User: The surface this binder covers is part greasy, part basic: one face of the helix near the target's start, the end of a later lysine- and arginine-rich helix with the turn after it, and the loop at the tail. The target is an ArsR family transcriptional regulator from Thermoprotei, possibly one domain of it. The binder is an antibody Fv.
Target sequence: MDLKEVIIWLSKHDAKFINARRLAQQFNITTHLAGKILRELRKLGYVSVYRKRRGRFTIYKVERFKTD
Starting design, heavy and light chains: VH: QVQLQESGPGLVKPSETLSLTCTVSGGSISSPGVHWGWIRQPPGKGLEWIGSILYSGNTFYNPSLKSRVTISVDTSKNQFSLKMNSMTAADTAVYYCARLQRIINVEEEKISLVLGPYWGQGTLVTVSS VL: QSALTQPPSVSGAPGQRVAISCTGSSANFGADNAVHWYQQLPRTAPKLLIYGSNRRPSGVPDRFSGSQSGTSASLVITGLQPEDEADYFCQSSDWSKGYVVFGTGTKVTVL

Folding the sequences together gives this model.
């Protein structure tokens, strides 16, 4: 599972929000790895921090894309 | 319509720092799905990407130039800027600012960055004593 | 980061077909990346001509077409016109690093 697969899935799903738990469930990976992937997507501008709550997974907003 | 305009000095002395600003009008620099980029073209030669910045402040630099390039963004002024230190005669070029758009083709599973359609007009920077 | 390879020049008579190749390495031009094409008239900024390997923006004539297979892409101009005399650049990206790379450029001459 790589960053491209996640970006394509977010685009197909028309997801507005995502967190590490949901990503981990979708790709059958650990929440630690899912969190790492989301932080990388944030650096590249594919998601942005929407809400941080103590003791909960960060909620990311999925940035809109121009699609073909 | 989004418009981009470069501003800054057209003459820089060797070893000094180039400072250019790109002003975005007709749209917001805080646009999701875009990068704000700097490109240069030496006279009679090809295009070279220098680097790009997101409105969040995250930067991406051409590895061959990274050691002497800084790109910054000022969202309150709707501007982004280029600083390039240690200029030499080889850095004489037309400098463009441009908007880069992220494109995802879900069917082909391809992801890319495309420049335009919004480019600045370009500004010639000459490095001469 | 290496530039994408293009022939330095191609030429054709009015009405003819010309093709411009664009070849990269897997590091900066692969199955994961689309290729874009720009037309640059003298002393002007480049203009987007083809994006997503084969799509034309509004206002670009249908005599311009693009294709891509692996690390090789092609821009084709059919029905060559005198106003097509220009420099043409391909462009790709390493989207996972946010990098952009241009081709070396091709001068099209209309005979």
């Amino acid at each position: 599972m790589d960053l491209k697969e996640v970006i394509i899935w977010l685009s197909k799903h028309d997801a507005k929000f995502i967190n590490a738990r949901r990503l981990a469930q979708q790709f059958n990976i650990t929440t630690h790895l899912a969190g790492k992937i989301l932080r990388e997507l944030r650096k590249l501008g594919y998601v942005s921090v929407y809400r941080k709550r103590r003791g909960r997974f960060t909620i990311y907003k999925v940035e809109r894309f121009k699609t073909d | 319509q989004v418009q981009l305009q470069e501003s800054g000095p057209g003459l820089v002395k060797p070893s000094e720092t180039l400072s250019l600003t790109c002003t975005v009008s007709g749209g917001s620099i805080s646009s999701p799905g875009v990068h704000w980029g700097w490109i240069r073209q030496p006279p009679g030669k090809g295009l070279e990407w220098i680097g790009s910045i997101l409105y969040s402040g995250n930067t991406f630099y051409n590895p061959s130039l990274k050691s002497r390039v800084t790109i910054s963004v000022d969202t309150s002024k709707n501007q982004f800027s280029l600083k390039m230190n240690s200029m030499t005669a080889a850095d004489t070029a037309v400098y463009y600012c441009a908007r880069l758009q992220r494109i995802i083709n879900v069917e082909e599973e391809k992801i890319s960055l495309v420049l335009g359609p919004y480019w600045g007009q370009g500004t010639l920077v000459t490095v001469s004593s | 980061q290496s530039a994408l390879t293009q022939p330095p020049s191609v030429s054709g008579a009015p009405g003819q077909r010309v093709a411009i190749s664009c070849t990269g390495s897997s590091a900066n031009f692969g199955a994961d990346n689309a290729v874009h094409w720009y037309q640059q008239l003298p002393r002007t900024a480049p203009k987007l001509l083809i994006y997503g390997s084969n799509r034309r923006p509004s206002g670009v004539p249908d005599r311009f077409s693009g294709s891509q297979s692996g690390t090789s892409a092609s821009l084709v101009i059919t029905g060559l016109q005198p106003e097509d005399e220009a420099d043409y650049f391909c462009q790709s990206s390493d989207w996972s690093k946010g990098y952009v790379v241009f081709g070396t450029g091709t001068k099209v001459t209309v005979l």
What holds the two together at the outset?

Model: Numbering runs sequentially along each chain; H: and L: mark binder residues, and unprefixed residues are the target's. Every structure and binding outcome here is a computational estimate from predicted interfaces; none has been measured. In the starting model, CDR-H3 does most of the work: H:Ile104 and H:Ile111 pack on Ile7, and H:Arg102 sits over Gly45 and Tyr46. H:Phe60 in CDR-H2 covers Leu44. On the light chain, L:Asp32 pairs with Lys4, L:Arg55 pairs with Asp68, and L:Trp95 lies on Leu3, Lys4 and Ile7.

User: The first step is L:p.Ser96Ile in CDR-L3, where the serine only grazes Leu44. How does this variant compare with the current lead, the starting design, in predicted affinity?

Model: It is predicted to match the lead closely, so the lead stays. L:Ile96 still only grazes Leu44. Greasier chemistry probably adds little without firmer contact.

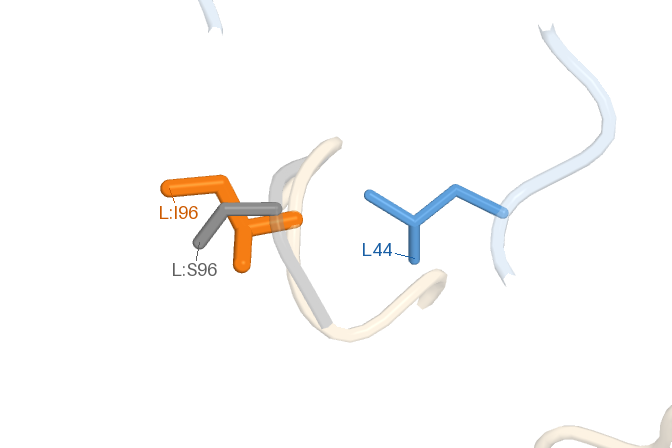
Close-up of L:p.Ser96Ile near target Leu44, with the old side chain gray, the new one orange and the target blue. Here and below, any dashes link polar atoms that lie close in one sampled model; some don't hold up in repeat predictions, and the text doesn't count them.

User: The next step joins H:p.Phe60Leu, H:p.Ile103Glu and L:p.Asp32Leu. H:Phe60 packs on Leu44, H:Ile103 in CDR-H3 brushes Lys66 and Asp68, and L:Asp32 in CDR-L1 has its salt bridge with Lys4. Is the trio expected to enhance affinity or reduce it?

Model: Expected to reduce it, by a large margin; the lead stays. None of the three new residues keeps a steady target contact, and H:Arg102 loses its hydrogen bond to the backbone of Gly45. Leucine's lack of an aromatic ring at H:60 may contribute, but the swaps came together and can't be blamed separately.

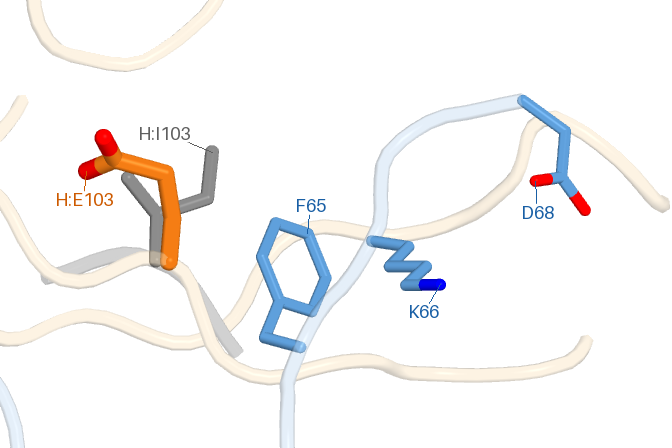
Close-up of H:p.Ile103Glu with target Phe65, Lys66 and Asp68.

User: Now H:p.Ile103Val alone, at the same spot beside Lys66 and Asp68. Does it gain or lose affinity against the current lead?

Model: Neither; predicted affinity is conserved, and the lead stays. H:Val103 brushes the same two residues. One small greasy side chain probably stands in for another here.

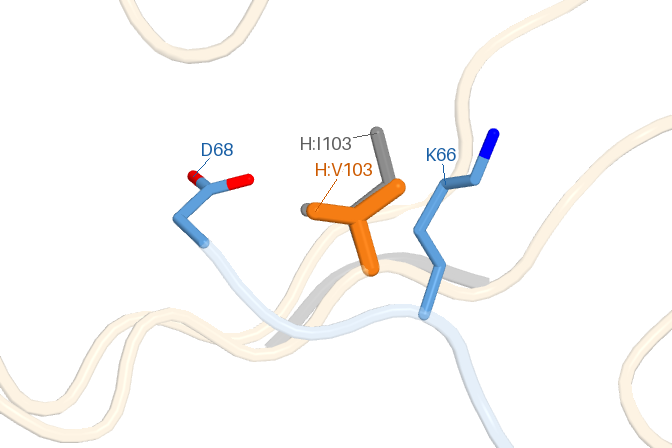
Close-up of H:p.Ile103Val with target Lys66 and Asp68.

User: In CDR-H1, H:Gly33 lightly touches Arg64. Is it true that H:p.Gly33Glu would leave binding unaffected?

Model: Yes, essentially unaffected, by prediction, and the swap is not carried forward. H:Glu33 has a charge opposite to that of Arg64, yet still only grazes it, which may be why the charge brings no benefit.

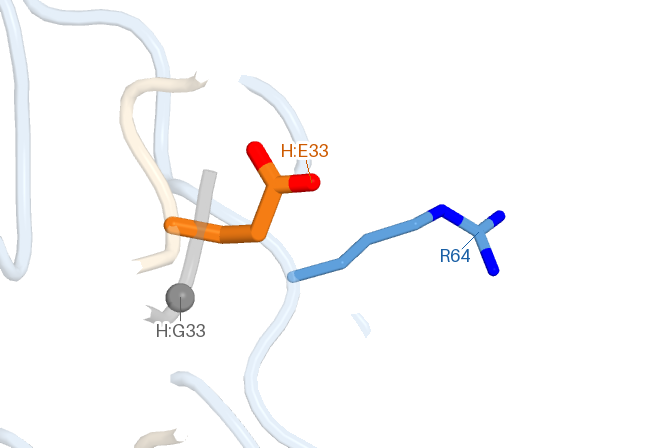
Close-up of H:p.Gly33Glu with target Arg64.

User: H:Arg102, in CDR-H3, hydrogen-bonds through its side chain to the backbone of Gly45 and packs on Gly45 and Tyr46. Does H:p.Arg102His confer improved recognition?

Model: Yes, recognition is predicted to improve, and this variant becomes the current lead. H:His102 bonds to the backbone of Leu44 instead, and packs on Phe65 as well as Gly45 and Tyr46. Nearby, H:His35 also gains a bond to the backbone of Leu44, while H:Gln101 leaves Lys66. The likely reason is that histidine's aromatic ring suits Tyr46 and Phe65.

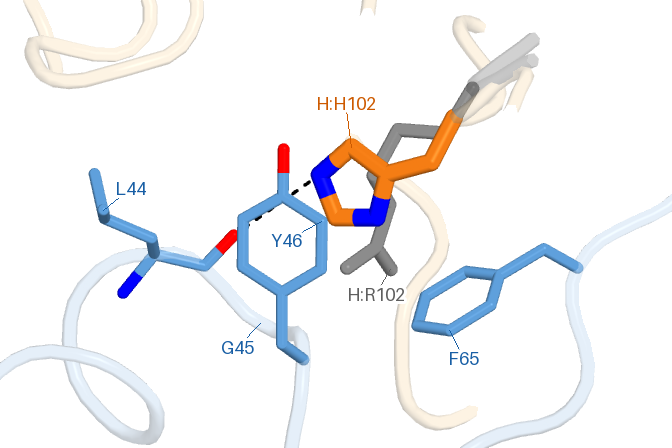
Close-up of H:p.Arg102His with target Leu44, Gly45, Tyr46 and Phe65.

User: On that lead, the next step combines H:p.Leu54Ser, H:p.Ile104Met and L:p.Gly98Leu. H:Leu54 in CDR-H2 skims Arg42 to Gly45, H:Ile104 packs on Ile7, Tyr46 and Phe65, and L:Gly98 in CDR-L3 grazes Leu44. Does the variant lose affinity?

Model: Yes, a plain loss is predicted, and the lead stays. H:Ser54 touches only Lys43, and H:Met104 trades Phe65 for Ser11. L:Leu98 does pack on Leu44, but H:Pro32 lets go of Glu63 and H:Asn58 loses its bond to the backbone of Lys43. The gain at L:98 apparently doesn't cover the losses, though no single swap can be singled out.

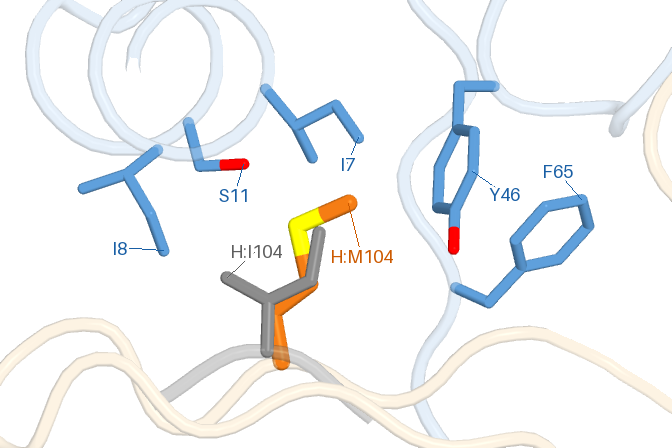
Close-up of H:p.Ile104Met with target Ile7, Ile8, Ser11, Tyr46 and Phe65.

User: H:Val114, late in CDR-H3, has no steady contact with the target. How does H:p.Val114Gln compare with the current lead?

Model: It is predicted to fall short, so the lead stays. H:Gln114 reaches Lys66 only lightly. H:Ile104 gains backbone bonds to Lys66 and Asp68 but leaves Tyr46, and L:Tyr51 leaves Thr67. These mixed changes don't clearly explain the loss; a polar side chain replacing a greasy one may unsettle the loop.

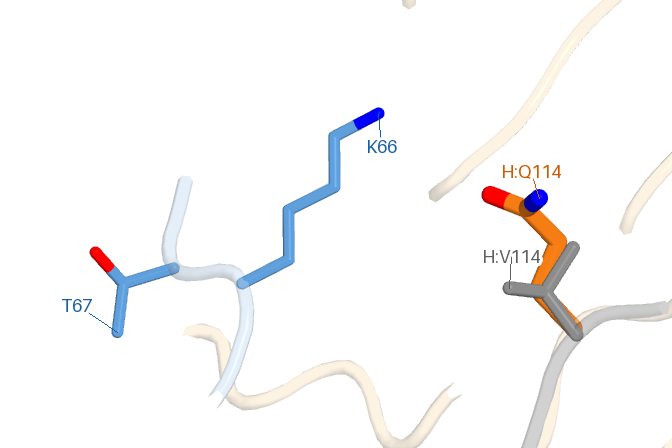
Close-up of H:p.Val114Gln with target Lys66 and Thr67.

User: Next come H:p.Asn58Ser, H:p.Val106Ile and L:p.Asp32Pro. H:Asn58 in CDR-H2 bonds to the backbone of Lys43, H:Val106 in CDR-H3 packs on Ser11 and Lys12, and L:Asp32 pairs with Lys4. Enhancing or reducing?

Model: Expected to be reducing; the lead stays. H:Ile106 keeps its predecessor's contacts, but H:Ser58 merely touches Lys43 and L:Pro32 has no steady contact. H:Glu109 also loses its backbone bond to Lys4. The combined loss of anchoring is a likely cause, with no way to apportion it.

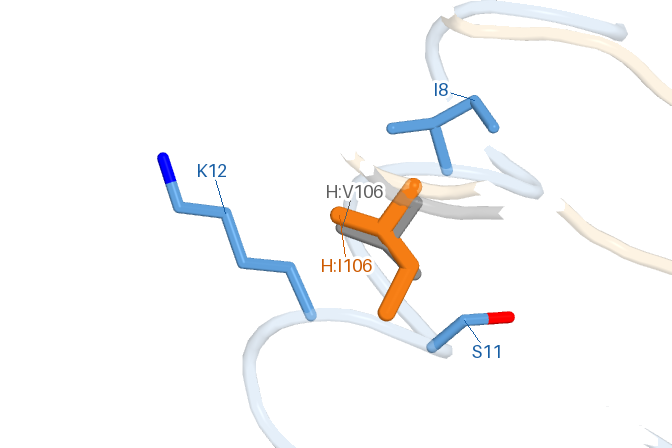
Close-up of H:p.Val106Ile with target Ile8, Ser11 and Lys12.

User: H:Ile104 in the current lead packs on Ile7, Tyr46 and Phe65. Does H:p.Ile104Val, on its own, gain or lose affinity?

Model: It is predicted to gain affinity, and it becomes the current lead. H:Val104 packs on Ile7 and Ser11, giving up Tyr46 and Phe65. The contacts alone don't explain a gain; perhaps the smaller side chain relieves crowding.

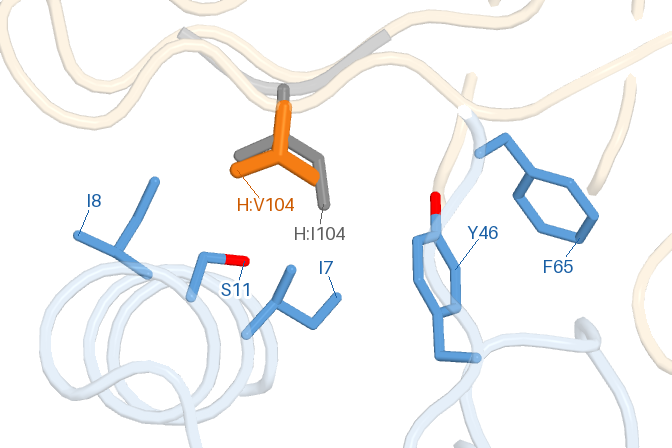
Close-up of H:p.Ile104Val with target Ile7, Ile8, Ser11, Tyr46 and Phe65.

User: Now H:p.Gly33Lys, H:p.Phe60Asn and H:p.Ile111Phe together. H:Gly33 skims Gly45, Glu63 and Phe65, H:Phe60 packs on Leu44, and H:Ile111 in CDR-H3 packs on Lys4, Ile7, Ile8 and Tyr46. Would binding be unaffected?

Model: No, binding is predicted to drop sharply, and the lead stays. The model can't place any of the three new side chains reliably, so there are no new contacts to interpret. Polar asparagine is probably a poor match for Leu44, but the shares of the three swaps are unknown.

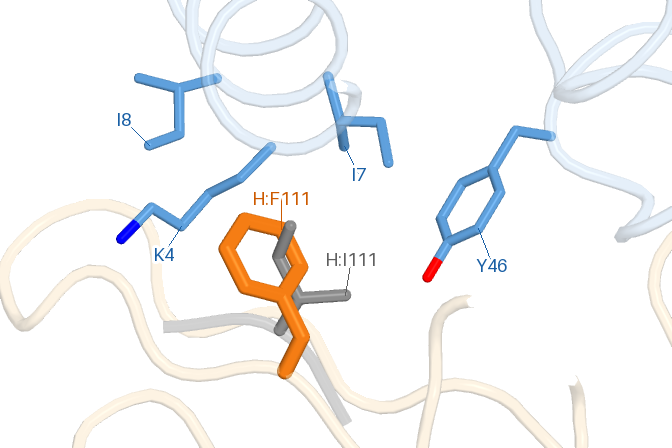
Close-up of H:p.Ile111Phe with target Lys4, Ile7, Ile8 and Tyr46.

User: The following step is H:p.Ser31Ile, L:p.Tyr51Ser and L:p.Trp95Tyr. H:Ser31 in CDR-H1 touches nothing steadily, L:Tyr51 in the framework packs on Thr67, and L:Trp95 in CDR-L3 packs on Leu3, Lys4 and Ile7. Does this confer improved recognition?

Model: Yes, recognition is predicted to improve, and all three swaps enter the current lead. H:Ile31 and L:Ser51 make no steady contact. L:Tyr95 keeps all of the tryptophan's packing, and its backbone now bonds to Tyr46. That may well help, but the gain belongs to the trio.

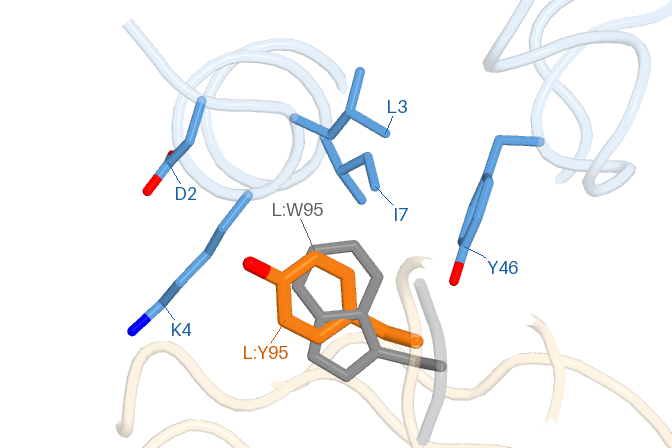
Close-up of L:p.Trp95Tyr with target Asp2, Leu3, Lys4, Ile7 and Tyr46.

User: H:p.Gly33Lys returns, this time alone, with the glycine still skimming Gly45, Glu63 and Phe65. Does the variant lose affinity?

Model: Yes, affinity is predicted to be lost, and the lead stays. H:Lys33 packs on Glu63 and bonds to the backbone of Arg64, yet H:Val34 and H:Gln101 both leave Phe65. Another positive charge beside Arg64 is a plausible cost.

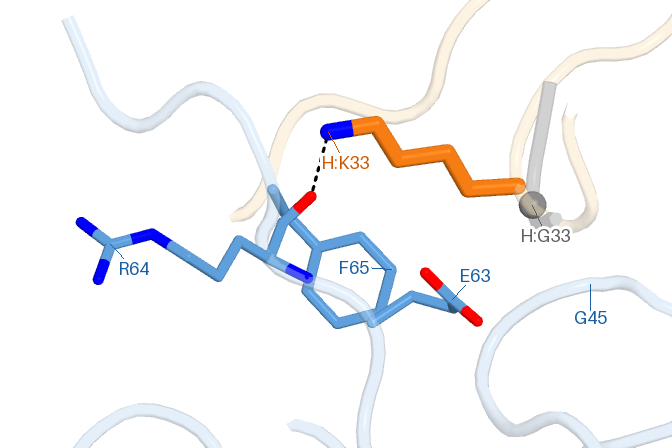
Close-up of H:p.Gly33Lys with target Gly45, Glu63, Arg64 and Phe65.

User: Next, H:p.Gly33Gln, H:p.Gln101Ile and L:p.Asp32Gln. H:Gly33 makes the same light contacts, H:Gln101 in CDR-H3 packs on Phe65, and L:Asp32 pairs with Lys4. How does the variant compare with the current lead?

Model: It is predicted to fall short, and the lead stays. H:Gln33 packs on Glu63, H:Ile101 moves from Phe65 to Lys66, and L:Gln32 has no steady contact. A greasy side chain on a charged lysine may be a poor trade, though the three swaps can't be separated.

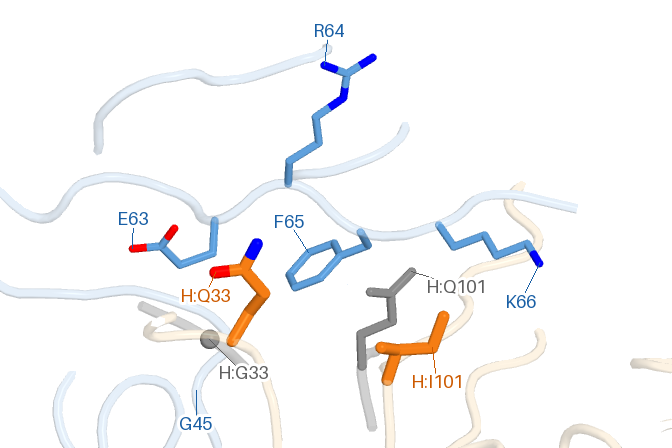
Close-up of H:p.Gly33Gln and H:p.Gln101Ile with target Gly45, Glu63, Arg64, Phe65 and Lys66.

User: H:Asn58 bonds to the backbone of Lys43. Is H:p.Asn58Trp expected to enhance affinity or reduce it?

Model: Expected to do neither; the lead stays. H:Trp58 gives up the hydrogen bond and packs on Lys43. Its broad aromatic surface probably makes up for the lost bond.

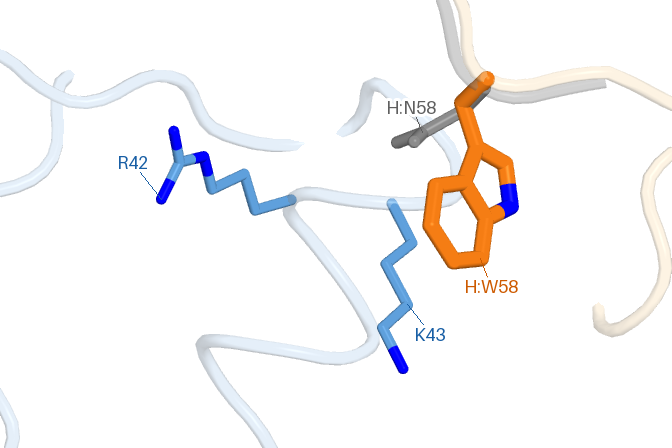
Close-up of H:p.Asn58Trp with target Arg42 and Lys43.

User: Then H:p.Leu54Val, H:p.Val104Leu and H:p.Glu109Gln. H:Leu54 skims Arg42 to Gly45, H:Val104 now packs on Ser11, and H:Glu109 in CDR-H3 packs on Ile8 while its backbone bonds to Lys4. Gain or loss?

Model: A loss is predicted, and the lead stays. H:Val54 skims only Lys43 and Leu44. H:Leu104 reaches Ile8 and Phe65 and adds backbone bonds to Lys66 and Asp68, while H:Gln109 keeps its backbone bond but leaves Ile8. H:Val34 and H:Gln101 leave Phe65, perhaps crowded out by the larger leucine, though the other swaps may contribute.

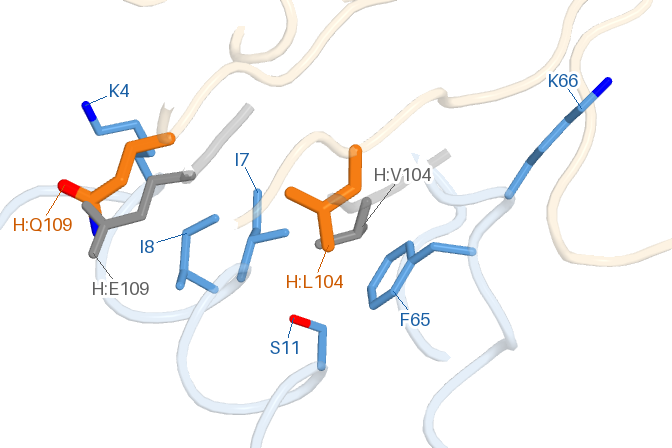
Close-up of H:p.Val104Leu and H:p.Glu109Gln with target Lys4, Ile7, Ile8, Ser11, Phe65 and Lys66.

User: H:Lys110, also in CDR-H3, only grazes Ile8. Is it true that H:p.Lys110Leu would leave binding unaffected?

Model: Yes, essentially unaffected, as predicted; the lead stays. H:Leu110 grazes Ile8 just as lightly, so its side chain probably matters little to the interface.

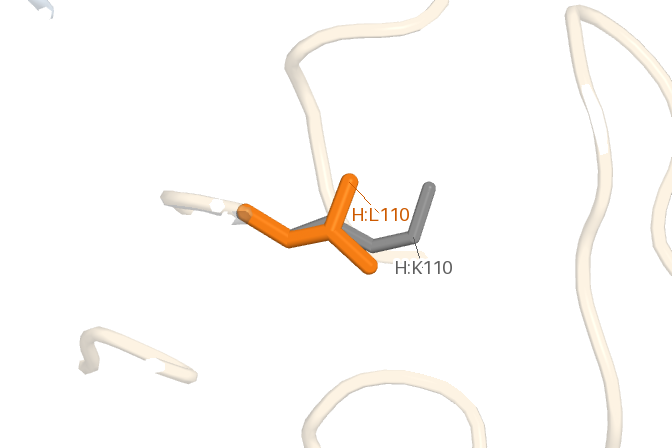
Close-up of H:p.Lys110Leu, where no target residue is close enough to be drawn.

User: Now H:p.Ile103Thr, H:p.Asn105Gln and L:p.Asp32Gly. H:Ile103 packs on Phe65 and Thr67, H:Asn105 in CDR-H3 grazes Ile8, and L:Asp32 pairs with Lys4. Does this improve recognition?

Model: No; recognition is predicted to be unaffected, and the lead stays. H:Thr103 keeps Thr67 but not Phe65, H:Gln105 still grazes Ile8, and L:Gly32 barely meets Lys4. The salt bridge may therefore be worth little, unless another swap offsets its loss.

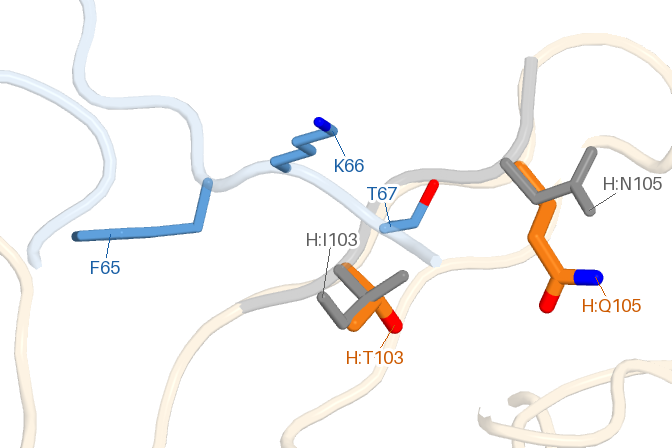
Close-up of H:p.Ile103Thr and H:p.Asn105Gln with target Phe65, Lys66 and Thr67.

User: Next, H:p.Phe60Asp, H:p.Val104Leu and H:p.Val106Thr. H:Phe60 packs on Leu44, H:Val104 on Ser11, and H:Val106 on Ser11 and Lys12. Does the variant lose affinity?

Model: Yes, a large loss is predicted, and the lead stays. H:Asp60 barely meets Leu44, and H:Thr106 only skims Ser11 and Lys12. H:Leu104 again reaches Ile8 and Phe65, but H:Asn58 loses its bond to Lys43. A charged side chain facing greasy Leu44 is a likely problem, though not a proven sole cause.

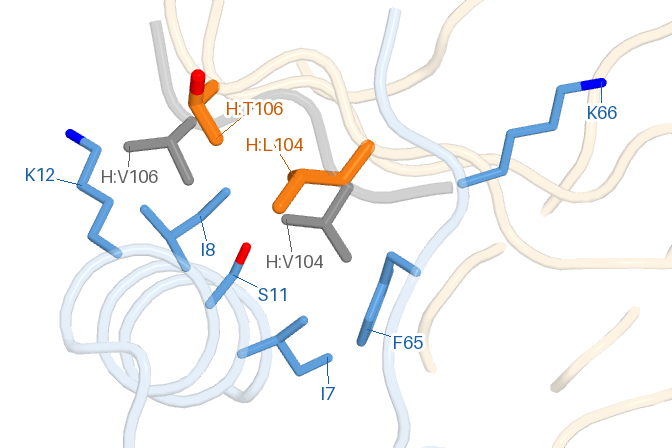
Close-up of H:p.Val104Leu and H:p.Val106Thr with target Ile7, Ile8, Ser11, Lys12, Phe65 and Lys66.

User: Which design ends up best, and what does this target want from a binder?

Model: The best is the lead carrying H:p.Arg102His, H:p.Ile104Val, H:p.Ser31Ile, L:p.Tyr51Ser and L:p.Trp95Tyr, predicted to bind far better than the start.
Final design, heavy and light chains: VH: QVQLQESGPGLVKPSETLSLTCTVSGGSISIPGVHWGWIRQPPGKGLEWIGSILYSGNTFYNPSLKSRVTISVDTSKNQFSLKMNSMTAADTAVYYCARLQHIVNVEEEKISLVLGPYWGQGTLVTVSS VL: QSALTQPPSVSGAPGQRVAISCTGSSANFGADNAVHWYQQLPRTAPKLLISGSNRRPSGVPDRFSGSQSGTSASLVITGLQPEDEADYFCQSSDYSKGYVVFGTGTKVTVL

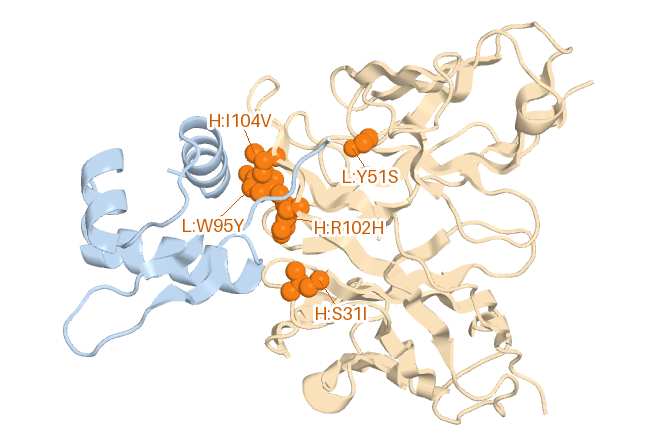
The whole final complex, with the target pale blue, the binder pale orange and the side chains that differ from the start shown as orange spheres.

Model: The predictions favor an aromatic side chain at H:60 over Leu44; leucine, asparagine and aspartate there all appear in sharply weaker variants, though never alone. They favor histidine over arginine at H:102, beside Tyr46, and compact valine over isoleucine at H:104, both shown by single swaps. Methionine and leucine at H:104 appear only in weaker combinations. H:Ile111 gives greasy cover to Ile7 and Ile8, and tyrosine at L:95 keeps an aromatic face on Leu3, Lys4 and Ile7.

At H:58, asparagine and tryptophan serve equally well by Lys43. H:103 accepts valine, and threonine in company, but glutamate appears only in a much weaker trio. L:Asp32 matches Lys4 in charge, yet glycine there sits in a variant that holds level, so the pairing is not clearly essential. What to avoid is lysine at H:33 near Arg64, glutamine at H:114, and polar or charged side chains against Leu44.